# Designing an antibody against a TusA-related sulfurtransferase

A lone arginine stands out among the acidic and aliphatic side chains of the binding site on this bacterial TusA-related sulfurtransferase. The binder is an antibody Fv. All structures and binding outcomes here are computed, and none has been checked by experiment.

Target: MAVKFEQTGDGAYSLDVRGYSCPHPQMYTKKALEKMAAGDVLTLQFDNPSSGESILAMCESSGNELIDRADGSDGSTWKIQKA

Starting design: VH: DVQLQESGPSLVKPSQTLSLTCSVTGDSIRYRSWSWIRKFPGNRLEYMGYVGLSGGAHYNPSLKSRISITRDTSKNQYYLDLNSVTTEDTATYYCANKRLDYWGQGTLVTVSA VL: DIVLTQSPATLSVTPGNSVSLSCRASQSVGRSLHWYQQKSHESPRLLIKYAYRRDSGIPSRFRGRGRGTRFRLSINSVETEDFGMYFCQQSPSKPRTFGGGTKLEIK

Predicted starting complex, target first:
């Protein structure tokens, strides 16, 4: 399954890492954010339950900010703002 | 949605410790970093510091020797302790998330003999 | 510390007219300059993040511009609910700092 990182609008991106297990969701999320400018927003989809804590830890250490969180039984959709 | 409420004493004597609580509802505090900000008479705002996702704290250097910010995820609360206060610490104290898009109502603390 | 200087200190305007508020940083902050509104007896409210990105629910009459050391907040067609204090804030430097504020009042 290929990682899908796309620009969806001016300063808006999506990344779908559903189907991946630790450590790939966190690694791909970090790489995506590194390509974005300050203030840009990433909409992130993932479905591995343990990935949420690793993504939050990466955000704290890098300064990127979780701005929206929707968690469900079939996966999660989070929005992260690049610092 | 996420709501914050400050609580604690409104009057503190010089040399004592100012202790405040922020109660958070609408989400678990473990998903964000949480800040304290104060507004002095005359509308000057000061960012005091924050407690991060791991429970570690980060402080404004001007306060570093006197300030402690902690949290209790089981109570969904985080706290400010400011030691050795003087009248210059009189301010309205706000809790807020680190991003500063959720704020409490603010609580005025007066430091007076 | 990065000093943020806001001007003017007070801005008087008739509702329906447009205004522009200035924030100058003592060092470059890139785009990491944010704007807050505070009305009497209320807590601050986030308006603009990262120089130009309106927060959710903020009316389009609020618009931010700038990069580096010079930033402006524009309010087109000021409404009566817009009167109050406006603060800029920078995030990249530690400690984070706020400007001294601009009071927007009715003329």
């Amino acid at each position: 399954m290929a990682v899908k990182f796309e620009q969806t609008g001016d300063g808006a991106y999506s990344l779908d890492v559903r189907g991946y297990s630790c450590p790939h969701p966190q690694m791909y999320t970090k790489k995506a954010l590194e390509k974005m400018a300050a203030g840009d927003v990433l909409t992130l989809q993932f479905d591995n339950p343990s990935s949420g804590e690793s993504i939050l830890a990466m955000c704290e250490s890098s300064g990127n900010e979780l701005i929206d969180r929707a968690d469900g039984s079939d996966g999660s959709t989070w929005k992260i703002q690049k610092a | 949605d996420v709501q914050l409420q400050e609580s604690g004493p409104s009057l503190v004597k010089p040399s004592q410790t100012l202790s405040l609580t922020c109660s958070v509802t609408g989400d678990s505090i473990r998903y964000r970093s949480w800040s304290w900000i104060r507004k002095f008479p005359g509308n000057r705002l000061e960012y005091m510091g924050y407690v991060g996702l791991s429970g570690g704290a980060h402080y404004n250097p001007s306060l570093k020797s006197r300030i402690s910010i902690t949290r209790d995820t089981s109570k969904n609360q985080y706290y400010l302790d400011l030691n050795s206060v003087t009248t210059e610490d009189t301010a309205t104290y706000y809790c807020a998330n680190k991003r500063l898009d959720y704020w409490g109502q603010g609580t005025l603390v007066t430091v007076s003999a | 510390d990065i000093v943020l200087t806001q001007s003017p200190a007070t801005l008087s305007v008739t509702p329906g007219n447009s205004v522009s508020l200035s924030c100058r940083a003592s060092q470059s902050v890139g785009r990491s300059l944010h704007w807050y509104q505070q009305k009497s007896h209320e807590s601050p409210r986030l308006l603009i993040k990262y120089a130009y990105r309106r927060d959710s629910g903020i009316p389009s009459r609020f618009r931010g511009r700038g990069r580096g050391t010079r930033f402006r907040l524009s309010i087109n067609s000021v409404e009566t609910e817009d009167f109050g204090m406006y603060f800029c804030q920078q995030s990249p430097s530690k400690p984070r700092t706020f400007g001294g504020g601009t009071k927007l009042e009715i003329k």

H: and L: mark heavy- and light-chain residues, numbered sequentially along each chain. Residues without a prefix belong to the target.

## Mutant 1

H:Asp27→Leu and H:Tyr31→Leu, both in CDR-H1, make the modelled interaction weaker than in the starting design. Originally, H:Asp27 forms a salt bridge with Arg69, while H:Tyr31 lies against Leu56 and Arg69. Leucine offers neither charge nor an aromatic face, so either loss could matter, but the mutant cannot be placed reliably on the target.

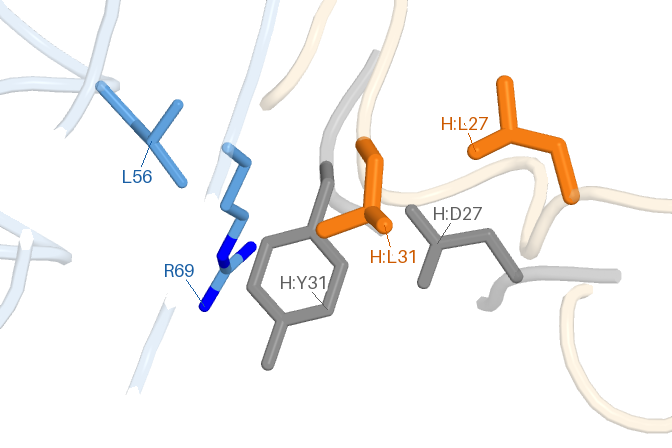
H:Tyr31→Leu and H:Asp27→Leu beside Leu56 and Arg69, with old side chains gray, new ones orange and target residues blue. Only one of the repeated predictions is pictured each time, with dashes for its possible hydrogen bonds; the text goes by what most predictions agree on, which may be fewer bonds.

## Mutant 2

With H:Arg99→Ile in CDR-H3, predicted affinity rises, making this the best design so far. The arginine forms a salt bridge with Glu65, hydrogen-bonds to Gln81 and contacts Ile67; isoleucine simply rests against Glu65. However, H:Lys98 now pairs with Glu65 and L:Lys49 bonds to Gln81. The shorter side chain may let these neighbours take over the polar work.

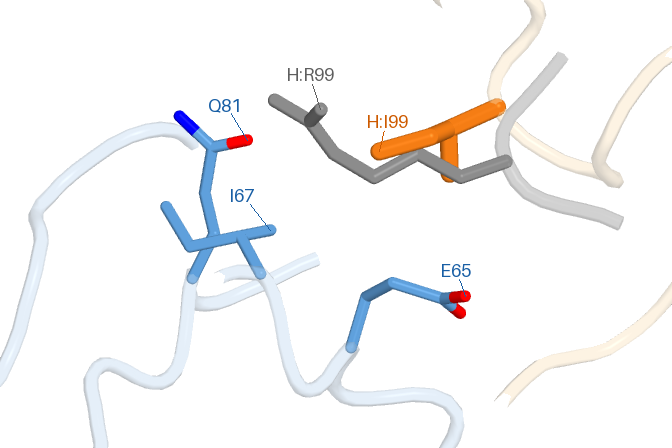
H:Arg99→Ile with Glu65, Ile67 and Gln81.

## Mutant 3

The modelled interface deteriorates with H:Leu53→Ile in CDR-H2 and L:Arg53→Gln in CDR-L2. Isoleucine keeps leucine's contacts with Leu56 and Glu60. Glutamine retains a hydrogen bond to the Gly39 backbone and replaces L:Lys49 as the partner of Gln81, but loses the Asp40 salt bridge and a bond to the Gly11 backbone. The missing charge is the likelier cause, though neither mutation is tested alone.

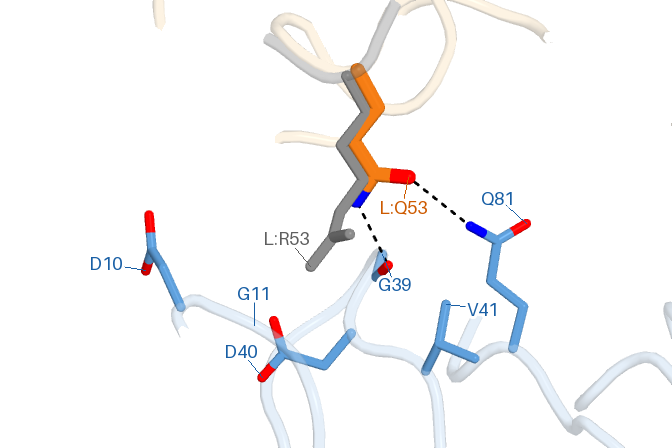
L:Arg53→Gln with Asp10, Gly11, Gly39, Asp40, Val41 and Gln81.

## Mutant 4

L:Ala51→Ile in CDR-L2 and L:Arg96→Phe in CDR-L3 leave predicted affinity essentially unchanged. Neither position engages the target consistently, before or after. L:Arg31 gains a contact with Ala38, to no evident benefit, and the pair is dropped.

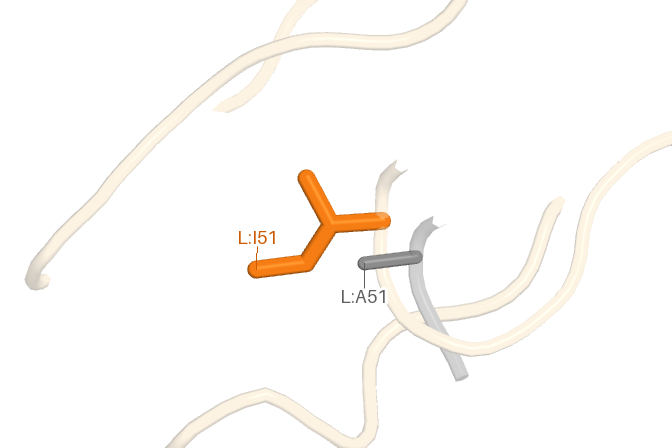
L:Ala51→Ile, with no target residue close enough to draw.

## Mutant 5

Combining H:Leu53→Tyr with H:Ile99→Gly yields a modelled interaction of similar strength, and neither is kept. Tyrosine preserves the old contacts, reaches Cys59 and hydrogen-bonds to the Leu66 backbone. Glycine, however, only grazes Glu65, which loses its salt bridge with H:Lys98 and has the like-charged H:Asp101 nearby. Gains and losses may cancel.

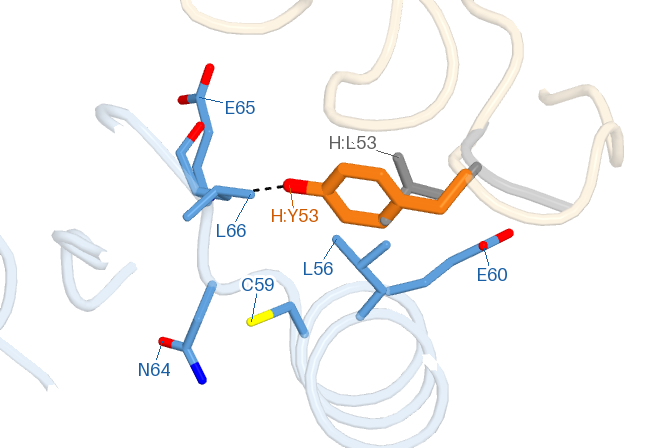
H:Leu53→Tyr with Leu56, Cys59, Glu60, Asn64, Glu65 and Leu66.

## Mutant 6

Predicted affinity falls sharply with H:Arg32→Lys in CDR-H1 and H:Ile99→Tyr. Beforehand, the arginine skims the strand from Glu65 to Ile67, and the isoleucine sits against Glu65. A bulky ring might crowd this strand, but with no dependable model of the complex, neither mutation can be singled out.

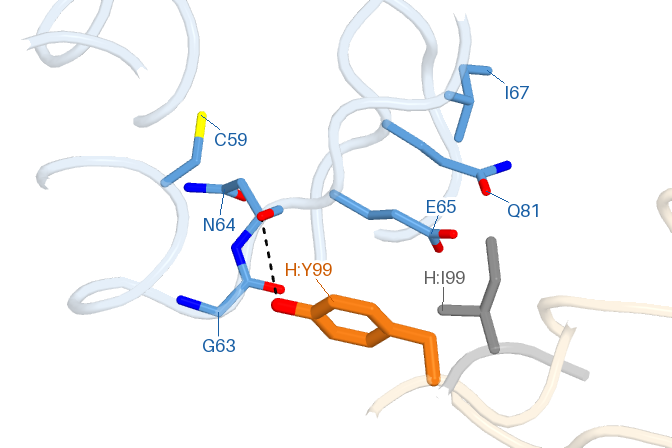
H:Ile99→Tyr with Cys59, Gly63, Asn64, Glu65, Ile67 and Gln81.

## Mutant 7

H:Gly56→Arg in CDR-H2 makes no appreciable difference to the modelled interface. Like the glycine, the arginine finds no lasting partner, even on this acid-rich site. It is not retained.

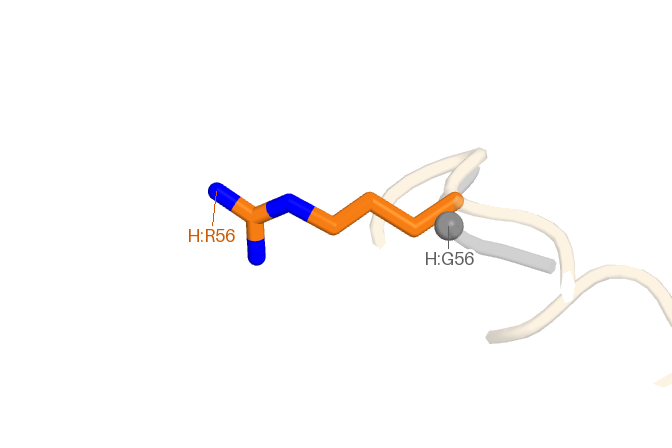
H:Gly56→Arg, with no target residue within drawing range.

## Mutant 8

H:Leu53→Pro and L:Leu33→Met, the latter in CDR-L1, make the modelled interaction much stronger, and both are carried forward. Proline still lies against Leu56 and Glu60 but, lacking an amide hydrogen, gives up the backbone bond to Glu60. H:Ser33 now hydrogen-bonds to Glu65 through both backbone and side chain, and H:Arg32 settles against Ile67. The H:Lys98–Glu65 and L:Lys49–Gln81 links disappear.

Proline may stiffen CDR-H2 and help seat the neighbouring CDR-H1. Light-chain position 33 makes no persistent target contact with either side chain, but an indirect contribution remains possible.

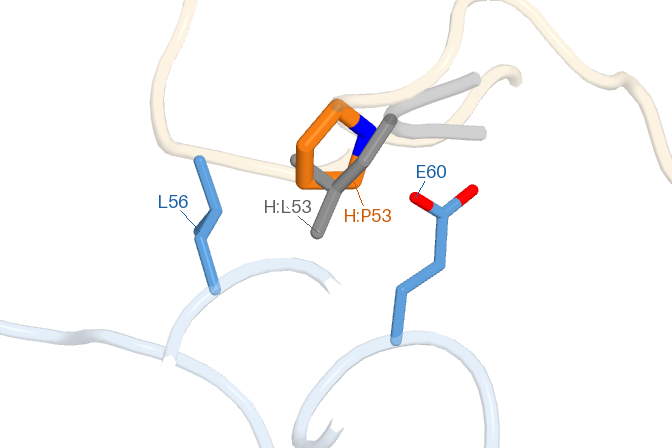
H:Leu53→Pro with Leu56 and Glu60.

## Mutant 9

Adding L:Gly30→Glu in CDR-L1 and L:Pro92→Lys in CDR-L3 raises predicted affinity, and this becomes the best design so far. Neither position holds a contact with the target in either version, so the contacts do not explain the gain.

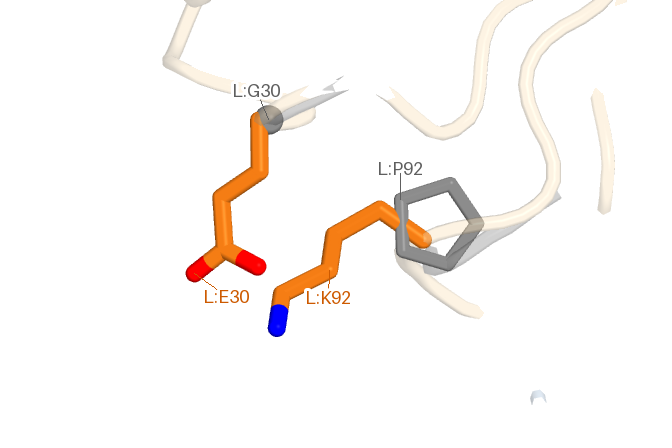
L:Gly30→Glu and L:Pro92→Lys, with no target residue near enough to show.

## Mutant 10

L:Ser32→Met in CDR-L1 weakens the modelled interaction and is discarded. Serine only brushes Ala38, whereas methionine presses against it. More contact need not mean a better fit, and this edge of the site may have little room for a longer side chain.

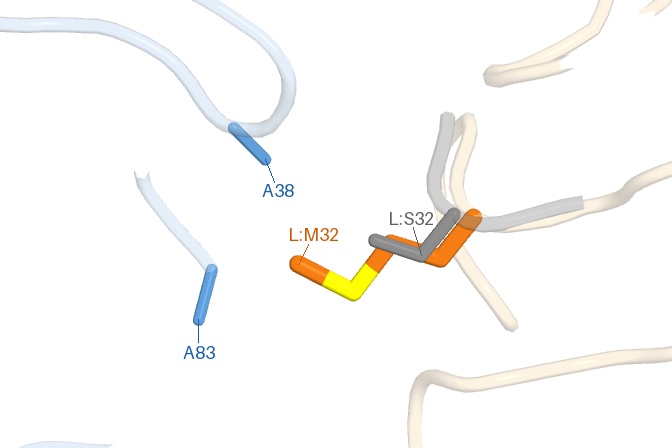
L:Ser32→Met with Ala38 and Ala83.

## Mutant 11

Predicted affinity falls with H:Asp27→Gln, which is rejected. The neutral amide loses the salt bridge to Arg69 and finds no replacement. H:Arg30 also loses its salt bridge with Glu53, and H:Tyr31 leaves Leu66, although H:Arg32 gains a bond to that residue's backbone. This single mutation suggests that the aspartate's charge helps position the whole loop, in keeping with mutant 1.

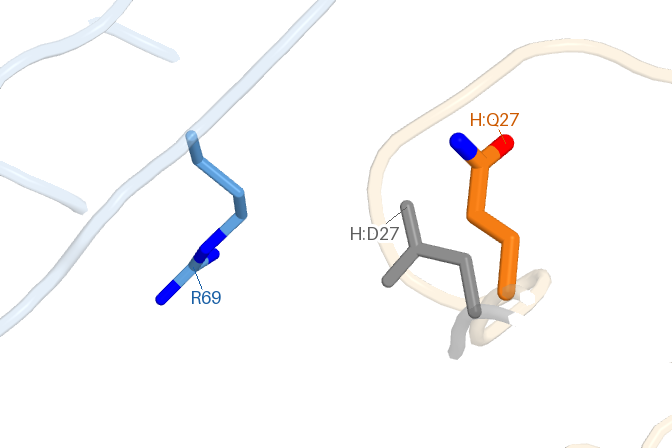
H:Asp27→Gln with Arg69.

## Mutant 12

With L:Ser32→Trp, the modelled interface deteriorates severely, and the mutation is dropped. The serine's light touch on Ala38 gives way to a complex with no reliable arrangement. Tryptophan is bulkier than methionine and fares worse, supporting the inference that space here is tight.

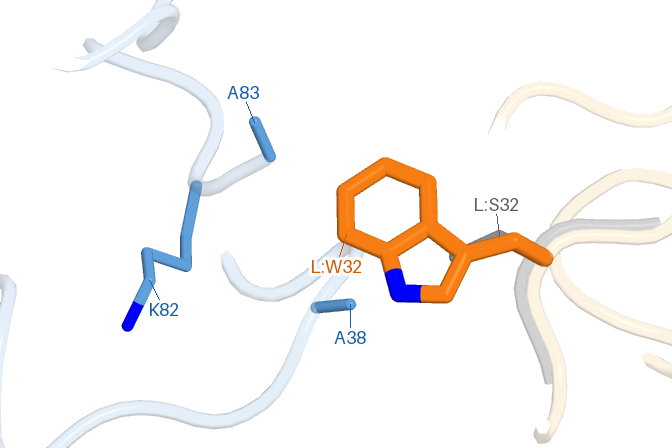
L:Ser32→Trp laid onto the earlier design's pose, with Ala38, Lys82 and Ala83.

## Mutant 13

H:Ser54→Thr in CDR-H2 leaves predicted affinity about level, so serine stays. Both residues hydrogen-bond to Glu60 through backbone and hydroxyl, which probably explains their equivalence. Threonine adds packing against Ala57 and Glu60. Elsewhere, H:Tyr31 reaches Trp78, H:His58 bonds to Glu60 and H:Lys98 meets Glu65, without net benefit.

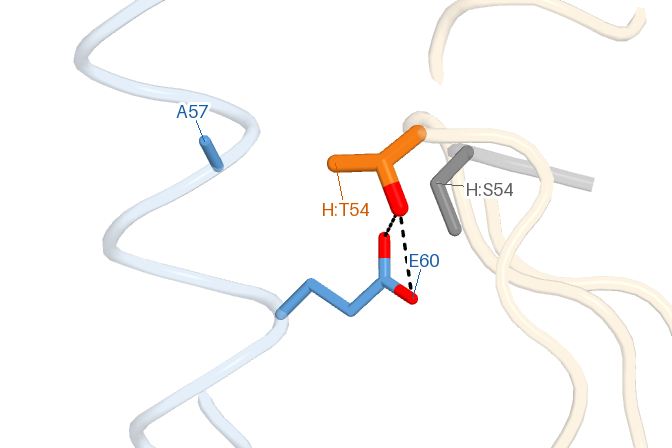
H:Ser54→Thr with Ala57 and Glu60.

## Mutant 14

The modelled interaction gets much weaker with H:Gly52→Asp in CDR-H2, and glycine is kept. Where glycine scarcely meets Glu60, aspartate pushes a second negative charge against it. H:Tyr50 and H:His58 gain hydrogen bonds to Glu60, but H:Arg30 loses Glu53, and H:Tyr31 loses Leu56 and Leu66. Repulsion and added bulk probably dislodge CDR-H1.

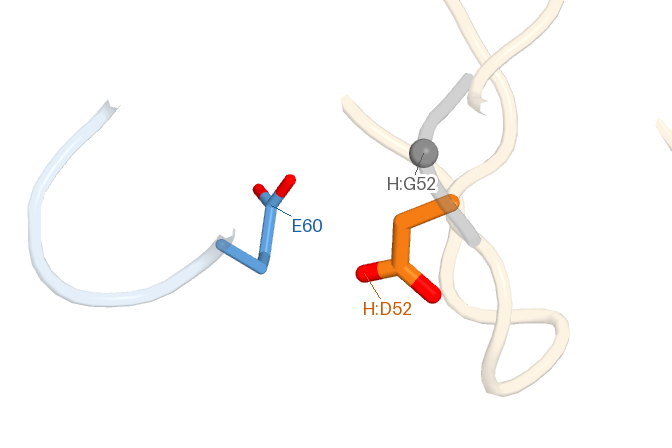
H:Gly52→Asp with Glu60.

## Mutant 15

H:Arg32→Trp and L:Arg31→Lys, the latter in CDR-L1, bring a steep fall in predicted affinity. Tryptophan spreads over Leu66, Ile67 and Arg69 but loses arginine's hydrogen bond to the Ile67 backbone. Both H:Ser33 bonds to Glu65 vanish, as does the H:Tyr31 contact with Leu66. New packing by H:Lys98 on Glu65 and L:Tyr50 on Gln81 does not compensate. Light-chain position 31 stays unengaged, so tryptophan is the likelier, though unproven, cause. Neither mutation is kept.

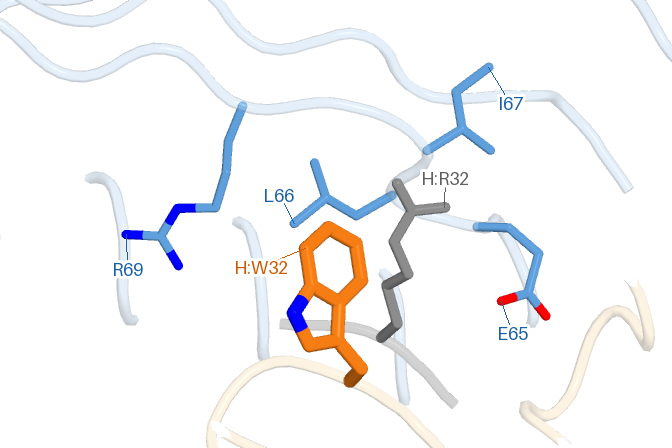
H:Arg32→Trp with Glu65, Leu66, Ile67 and Arg69.

## Mutant 16

Under H:Tyr31→Arg and H:Ile99→Ala, the modelled interface deteriorates greatly. The tyrosine had covered Leu56, Leu66 and Arg69, and the isoleucine had rested on Glu65. Arginine would bring positive charge to two leucines and another arginine, while alanine offers less packing surface. These explanations remain tentative, since the mutant's placement is uncertain.

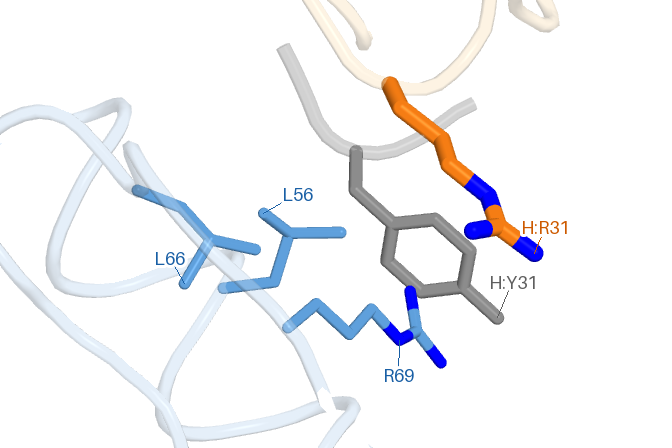
H:Tyr31→Arg with Leu56, Leu66 and Arg69.

## What the target wants

Mutant 9 is the best design overall, with a confidently modelled interface and much higher predicted affinity than the start. It carries H:Leu53→Pro, H:Arg99→Ile, L:Gly30→Glu, L:Leu33→Met and L:Pro92→Lys.

Final design: VH: DVQLQESGPSLVKPSQTLSLTCSVTGDSIRYRSWSWIRKFPGNRLEYMGYVGPSGGAHYNPSLKSRISITRDTSKNQYYLDLNSVTTEDTATYYCANKILDYWGQGTLVTVSA VL: DIVLTQSPATLSVTPGNSVSLSCRASQSVERSMHWYQQKSHESPRLLIKYAYRRDSGIPSRFRGRGRGTRFRLSINSVETEDFGMYFCQQSKSKPRTFGGGTKLEIK

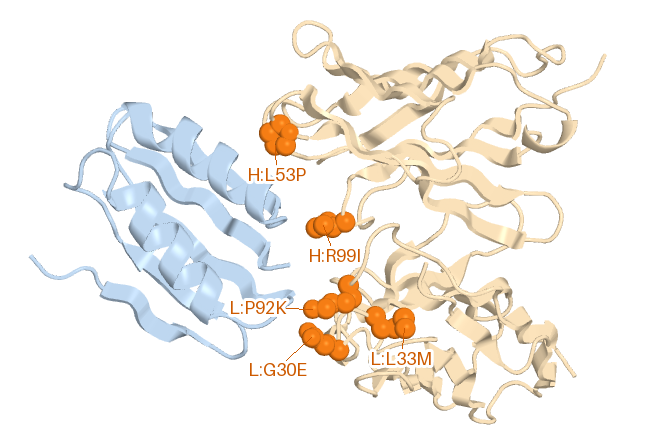
The whole final complex, with the target pale blue, the binder pale orange and side chains that differ from the start as orange spheres.

The predictions favor a CDR-H1 with complementary charges: H:Asp27 facing Arg69 and H:Arg30 facing Glu53. The aromatic H:Tyr31 covers Leu56 and Leu66, while H:Arg32 and H:Ser33 hydrogen-bond along the strand at Ile67 and Glu65.

Near the helix, they favor H:Gly52, the compact H:Pro53 and a hydroxyl at heavy-chain position 54 for Glu60. Against Glu65, H:Ile99 is preferred to arginine. On the light chain, L:Tyr50 covers Ala38 and Gly39, and the positive L:Arg53 pairs with Asp40.

The models argue against neutralizing H:Asp27, placing an acid next to Glu60 or enlarging L:Ser32. Less certainly, because the evidence comes from paired mutations, they also discourage replacing H:Tyr31, H:Arg32 or L:Arg53.